The binder, a nanobody, covers a surface of a BrnT family toxin made up of a β-strand, the loop that follows it, parts of neighbouring strands and one face of a helix. Hydrophobic side chains lie among charged ones across this patch.

Target sequence: MAKARFEWDSEKDQDNQKKHGVSFASAQFSFTDPNRVIAEDLSHSGTEKRYYCFGRVRDGILTVRFTYRGQVIRIFGAGYWRKGRQIYEQENKIHKRASRKIKDRY

Starting nanobody: QVQLVESGGGLVQAGGSLRLSCAASGFTSSINAMAWFRRAPGKEREFVAAIDWILDDIFYTDSVKGRFTISRDHAKNTVSLQMNSLRPEDTAVYYCATTLLRSARRYWGQGTRVTVSA

All structures and effects on binding come from computation, and none is measured. Residues are numbered sequentially along each chain, not by an antibody scheme. Replacements are always in the binder, and each variant is built on and compared with the working design, the best so far.

## Variant 1

Asp57 to Arg in CDR2 is paired with Arg106 to Leu in CDR3. Asp57 only grazes target His44, whereas Arg106 forms a salt bridge with target Glu40, rests on Leu42 and lies near Lys49. Predicted affinity decreases. The binder cannot be placed reliably, and loss of the salt bridge is a plausible cause.

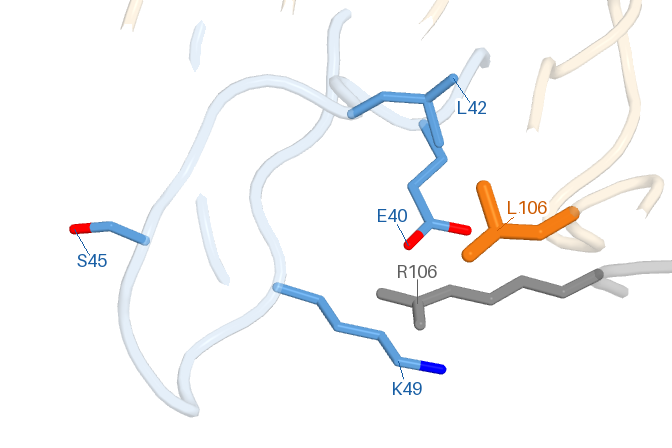
Arg106 to Leu, with the old side chain gray, the new one orange, and target Glu40, Leu42 and Lys49 blue. In every panel, a dashed line is a polar contact in that particular model; the text counts only contacts that most of the models share.

## Variant 2

Ala50 to Glu and Asp52 to Glu both alter CDR2. Ala50 lies against target Ser43, and Asp52 hydrogen-bonds to target Tyr52 near Asp41. The variant is predicted to bind more weakly. Its geometry is uncertain, but longer acidic side chains may crowd the target loop and repel its Asp41.

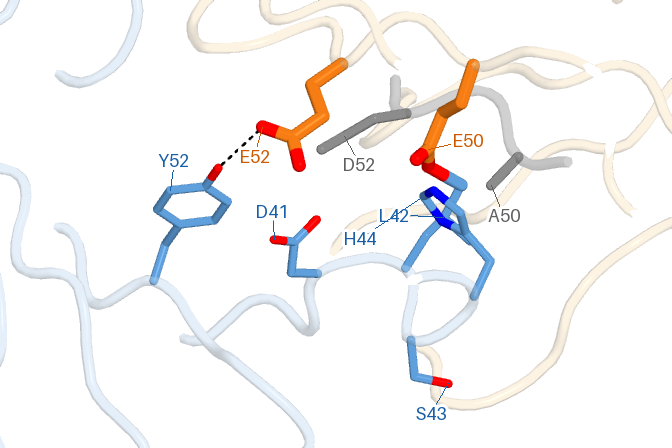
Ala50 to Glu and Asp52 to Glu, with target Asp41, Ser43 and Tyr52.

## Variant 3

Thr99 to Arg accompanies Arg102 to Phe in CDR3. Thr99 touches target Glu40 and Leu42. Arg102 pairs its backbone with target Ile38, touches Val37, forms a salt bridge with Glu91 and hydrogen-bonds to Asn92. The pair is predicted to be harmful. No dependable complex emerges, perhaps because arginine is too large for position 99.

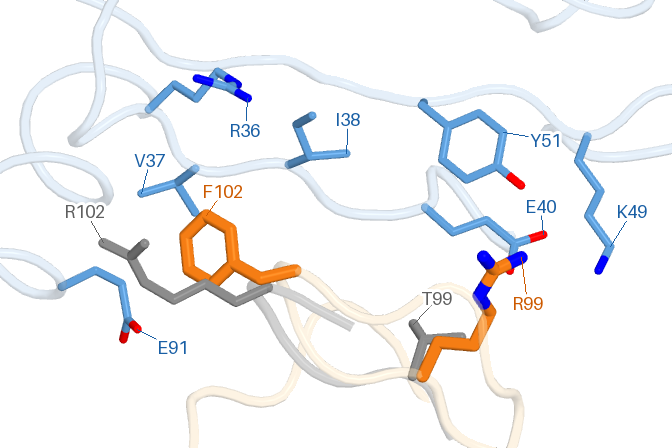
Thr99 to Arg and Arg102 to Phe, overlaid on the earlier pose, with target Val37, Glu40 and Glu91.

## Variant 4

Ile54 to Met changes a CDR2 residue touching target Tyr52, Phe54 and Ile87, while Arg102 to Ser changes the partner of target Glu91. Predicted affinity is essentially unchanged, and neither is kept. Met54 retains only target Ile87, and Ser102 only the backbone bond to target Ile38. The arginine side chain therefore seems dispensable in this setting.

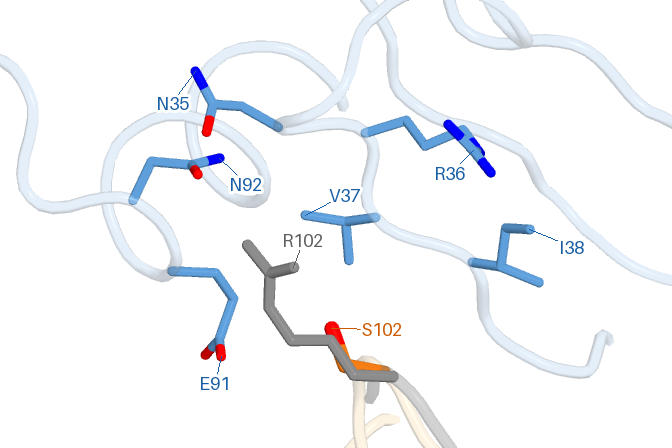
Arg102 to Ser, with target Val37, Ile38, Glu91 and Asn92.

## Variant 5

Ala50 to Gln and Leu55 to Gln replace CDR2 residues that touch target Ser43 and Tyr52, respectively. Weaker binding is predicted. The new contacts are unresolved, though glutamine may need more room than position 50 offers.

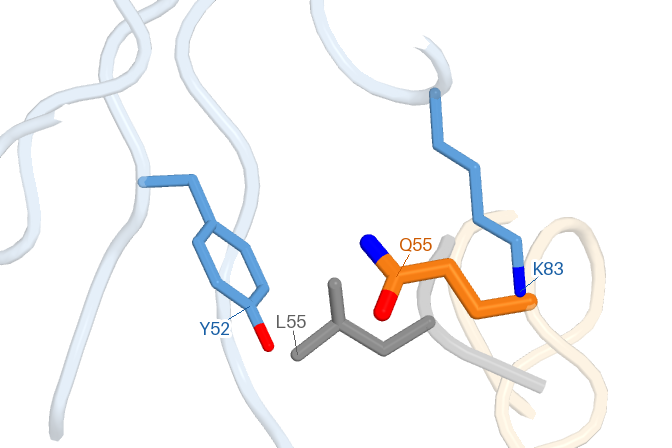
Leu55 to Gln, overlaid on the earlier pose, with target Tyr52 and Lys83.

## Variant 6

Asn32 to Thr in CDR1 comes with Asp56 to Ala in CDR2. Asn32 touches target Ala39 and hydrogen-bonds to the Glu40 backbone, while Asp56 forms a salt bridge with target Lys83. Predicted affinity decreases. The binder's placement is unclear, but the shorter threonine may fail to reach the target backbone.

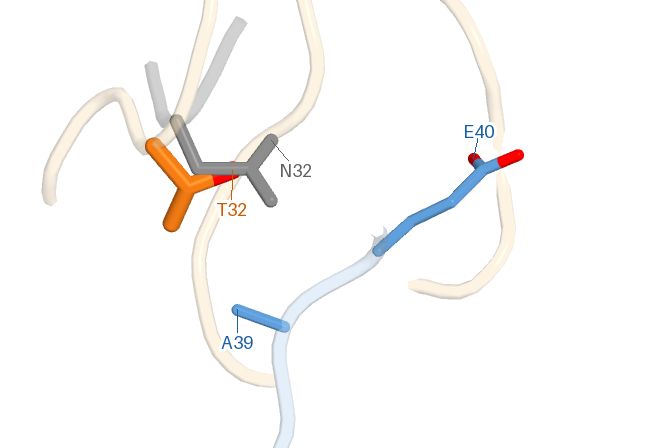
Asn32 to Thr, with target Ala39 and Glu40.

## Variant 7

Ile54 to Tyr and Asp56 to Tyr replace the partners of target Tyr52, Phe54 and Ile87, and of target Lys83. The pair is predicted to be harmless, without benefit, and is not adopted. Binder Tyr54 touches only target Ile87, and binder Tyr56 makes no lasting contact. The Asp56 salt bridge appears expendable, which casts suspicion on the Asn32 replacement in variant 6.

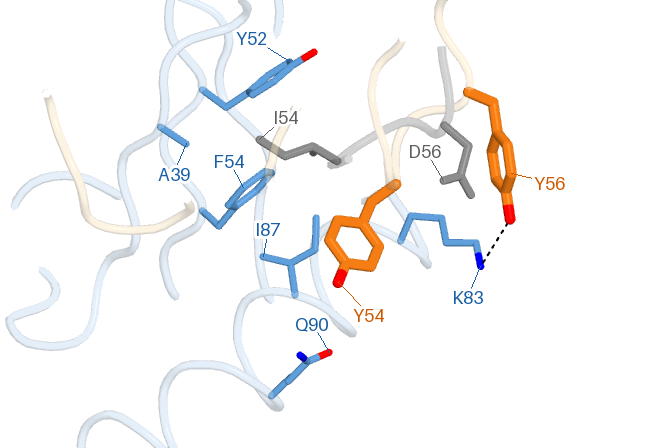
Ile54 to Tyr and Asp56 to Tyr, with target Tyr52, Phe54, Lys83 and Ile87.

## Variant 8

Asp52 to Tyr and Arg106 to Lys alter the residues bonded to target Tyr52 and Glu40, respectively. The variant is predicted to bind more weakly, with no well-defined arrangement. Lysine keeps the charge but lacks arginine's flat, multiply hydrogen-bonding head, although tyrosine's bulk could equally be responsible.

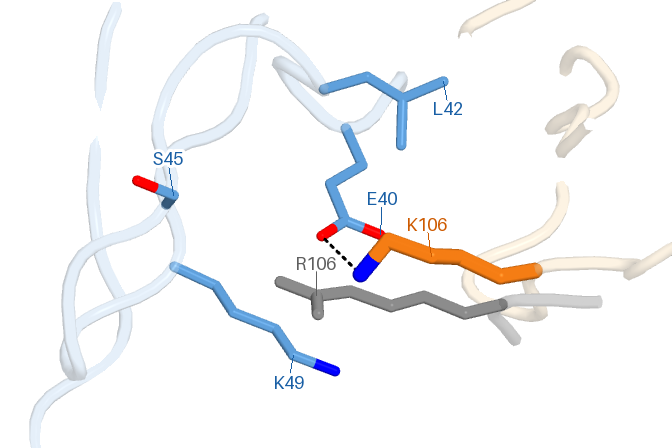
Arg106 to Lys, with target Glu40, Leu42 and Lys49.

## Variant 9

Ala50 to Tyr and Arg106 to Trp introduce aromatic rings where the binder meets target Ser43, Glu40 and Leu42. Predicted affinity falls. The contacts cannot be assigned, but crowding of the target loop and loss of the salt bridge are both plausible.

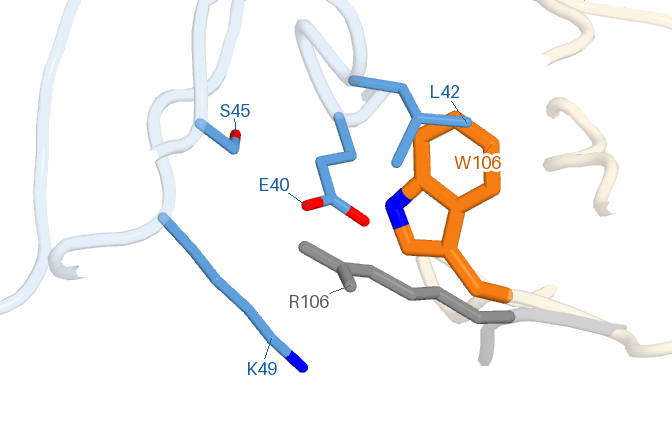
Arg106 to Trp, overlaid on the earlier pose, with target Glu40 and Leu42.

## Variant 10

Asp56 to Pro replaces the partner of target Lys83, and Leu101 to Phe enlarges a CDR3 residue lying on target Ile87 and Glu91. Predicted affinity increases, and this variant becomes the working design.

Phe101 keeps both helix contacts and adds target Val37 and Ala39, suggesting that the ring better fills the space between strand and helix. Pro56 has no stable contact but may stiffen CDR2. Target Lys83 now forms a salt bridge with binder Asp52 and touches binder Leu55. Binder Asp52 and Ile54 both let go of target Tyr52, and Ile54 also leaves target Phe54. Either replacement could account for the gain.

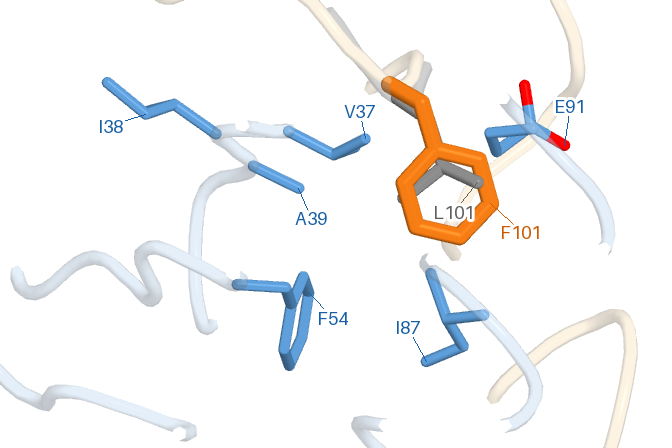
Leu101 to Phe, with target Val37, Ala39, Ile87 and Glu91.

## Variant 11

Phe101 to Glu and Arg106 to Ser replace the ring between target Val37 and Ile87 and the partner of target Glu40. Predicted affinity decreases sharply, and no trustworthy complex is obtained. A carboxylate probably suits neither the hydrophobic site nor nearby target Glu91, and serine cannot form a salt bridge.

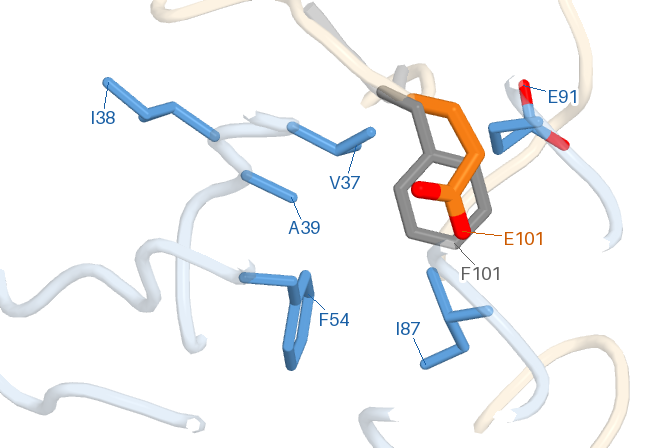
Phe101 to Glu, overlaid on the earlier pose, with target Val37, Ile87 and Glu91.

## Variant 12

Ala50 to Thr adds a branched side chain beside target Ser43, and Arg106 to Tyr changes the contact with target Glu40 and Leu42. Much weaker binding is predicted. With the binding mode unsettled, crowding at 50 and lost charge at 106 are both possible causes.

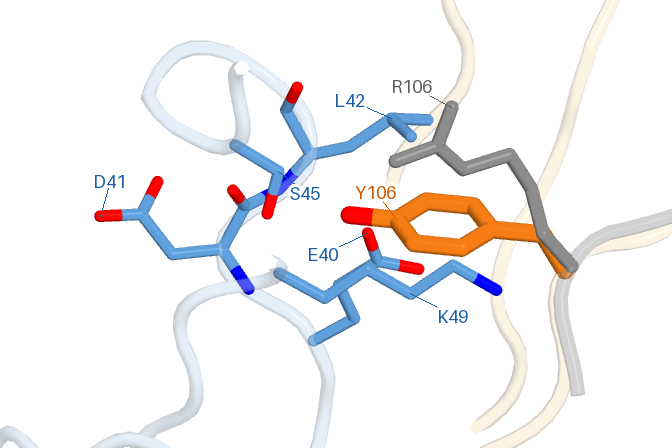
Arg106 to Tyr, overlaid on the earlier pose, with target Glu40 and Leu42.

## Variant 13

Thr99 to Val is combined with Arg102 to Lys. Thr99 touches target Glu40 and Leu42, while Arg102 now hydrogen-bonds to target Asn92 and the backbones of Arg36, Ile38 and Glu91. The pair is predicted to be very harmful, leaving the binder's position in doubt. Valine lacks a possibly useful hydroxyl. Since serine is tolerated at 102 in variant 4, lost arginine bonds may not be the whole explanation.

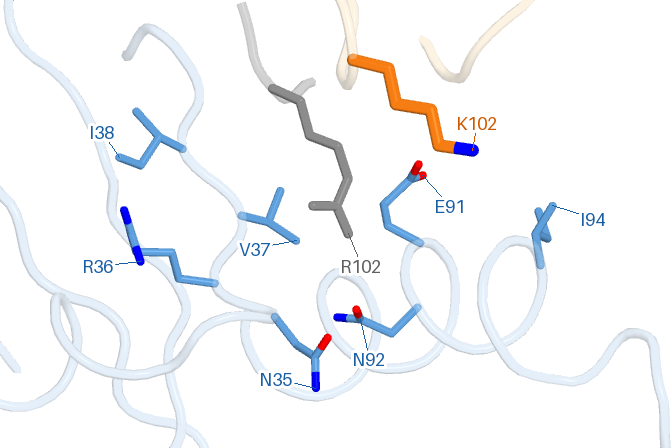
Arg102 to Lys, with target Arg36, Ile38, Glu91 and Asn92.

## Variant 14

Ile58 to Thr changes a CDR2 residue without persistent target contact, and Ala104 to Leu extends a CDR3 residue that just brushes target Tyr51. The variant is predicted to bind more tightly, and both replacements enter the working design. Leu104 settles against target Tyr51 and Tyr68, whose rings offer a good surface for an aliphatic side chain. Thr58 remains unengaged, so leucine is the likelier contributor, although it is not tested alone.

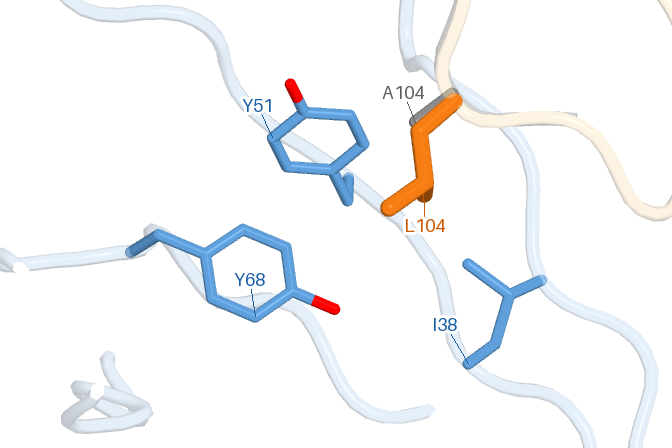
Ala104 to Leu, with target Ile38, Tyr51 and Tyr68.

## Variant 15

Ala50 to Ser and Ile54 to His change residues now touching target Ser43 and Gln90, respectively. Predicted affinity holds about level, and the working design stands. His54 adds a hydrogen bond to target Gln90, Ser50 scarcely reaches target Ser43, and binder Ala33 loses target Leu42. Small gains and losses may cancel.

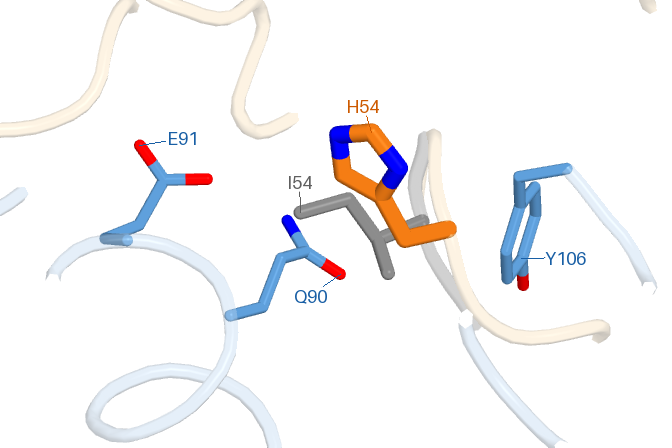
Ile54 to His, with target Gln90 and Glu91.

## Variant 16

Asn32 to Phe replaces a residue bonded to the target Glu40 backbone, and Leu55 to Ser shortens one now resting on target Lys83 and Gln86. A large decrease in affinity is predicted. Phe32 touches target Ala39, Glu40 and Tyr52 but cannot make the hydrogen bond, and Ser55 hardly meets target Lys83. Binder Arg102 regains its salt bridge to target Glu91. Covering a polar backbone group without a partner may cost more than these contacts return.

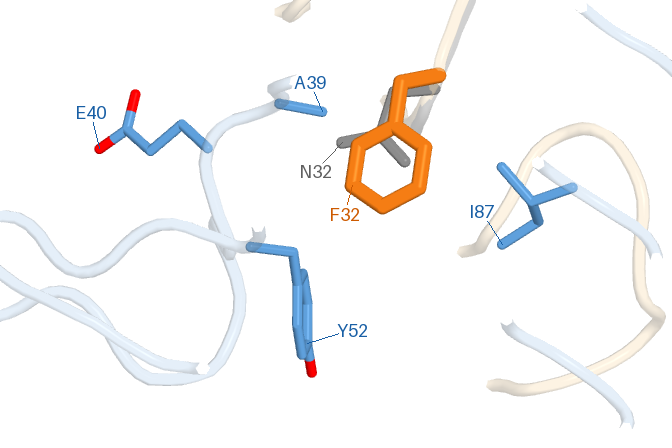
Asn32 to Phe, with target Ala39, Glu40 and Tyr52.

## Variant 17

Phe59 to His alters a CDR2 contact with target Ser43 and His44, and Phe101 to Val shrinks the residue spanning strand and helix. The variant is predicted to bind far more weakly. Both positions keep their partners, and His59 adds a hydrogen bond to target His44. However, the binder shifts, gaining other hydrogen bonds while losing packing on target Ala39, Leu42 and Ser43, and its Asp52 approaches the like-charged target Asp41. Valine may fill its site too poorly to hold the orientation.

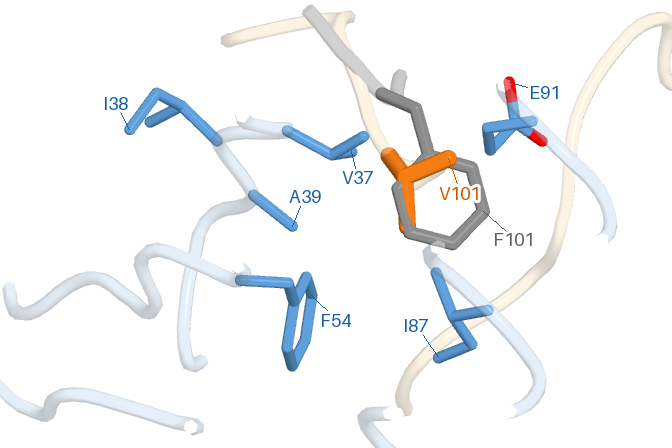
Phe101 to Val, with target Val37, Ala39, Ile87 and Glu91.

## Variant 18

Leu55 to Ser is now paired with Thr99 to Ser. Leu55 touches target Lys83 and Gln86, and Thr99 touches target Glu40 and Leu42. The pair is predicted to be helpful and is carried forward. Ser55 hydrogen-bonds to target Lys83. Ser99 bonds to the target Glu40 backbone and still touches Leu42, although binder Ala33 and Phe37 lose that contact. Without threonine's methyl, the hydroxyl may orient more freely. Because variant 16 shares Ser55, its predicted loss probably stems from Phe32.

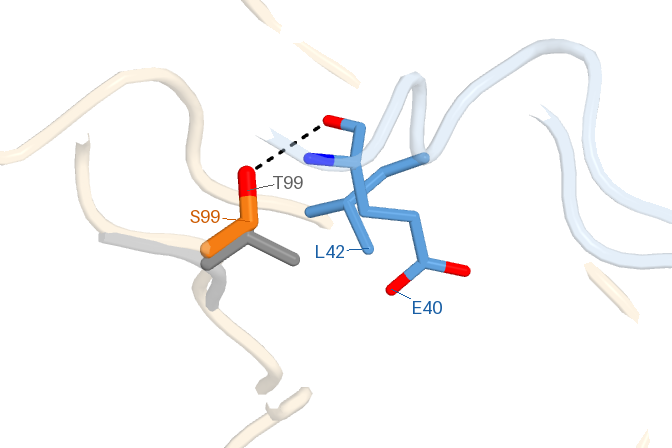
Thr99 to Ser, with target Glu40 and Leu42.

## Variant 19

Phe101 to Ile and Arg102 to Leu change adjacent residues that both touch target Val37 and Glu91. Predicted affinity drops steeply, and the model offers no reliable placement. Isoleucine may not fill the space of the ring, and leucine puts a nonpolar group among polar partners.

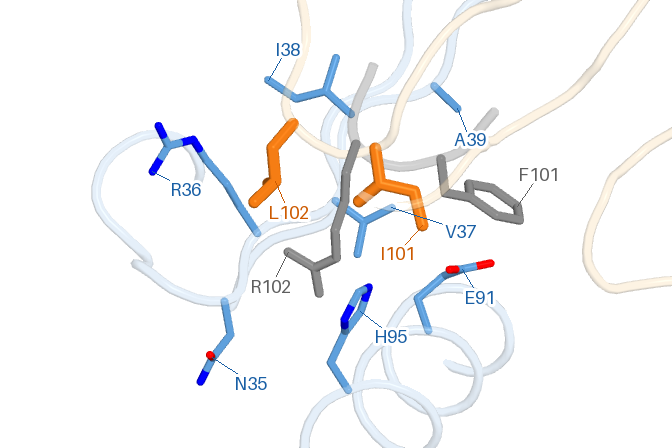
Phe101 to Ile and Arg102 to Leu, with target Arg36, Val37, Ile38 and Glu91.

## The resulting design and what the target favors

The best design is variant 18, which carries Leu55 to Ser, Asp56 to Pro, Ile58 to Thr, Thr99 to Ser, Leu101 to Phe and Ala104 to Leu. It is predicted to bind far more tightly than the starting nanobody, with moderate confidence in the modelled interface.

Final sequence: QVQLVESGGGLVQAGGSLRLSCAASGFTSSINAMAWFRRAPGKEREFVAAIDWISPDTFYTDSVKGRFTISRDHAKNTVSLQMNSLRPEDTAVYYCATSLFRSLRRYWGQGTRVTVSA

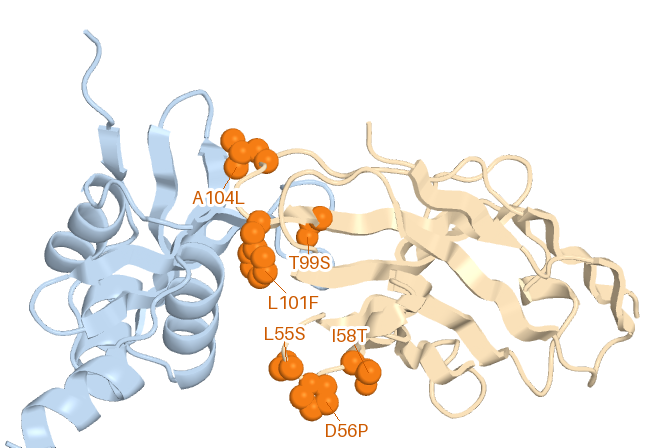
The final complex, with the target pale blue, the binder pale orange and the replaced side chains as orange spheres.

The predictions favor hydrophobic bulk at two CDR3 positions: phenylalanine at 101, between the target's strand and helix, and leucine at 104, against target Ile38, Tyr51 and Tyr68. They also favor hydrogen bonds to the strand's backbone, from binder Asn32 and Ser99 to target Glu40 and from the backbone of binder residue 102 to target Ile38. Binder Arg106 supplies the countercharge to target Glu40, while binder Asp52, Ser55 and Asp57 surround target Lys83 with acidic and hydroxyl groups. Binder positions 54 and 56 accept varied side chains.

The predictions disfavor anything larger than serine at 50, smaller or charged residues at 101, and replacement of Asn32, Asp52 or Arg106. Arginine and valine at 99 also accompany predicted losses, as does every replacement tried at 102 except serine. Because all replacements come in pairs, each of these preferences remains an inference.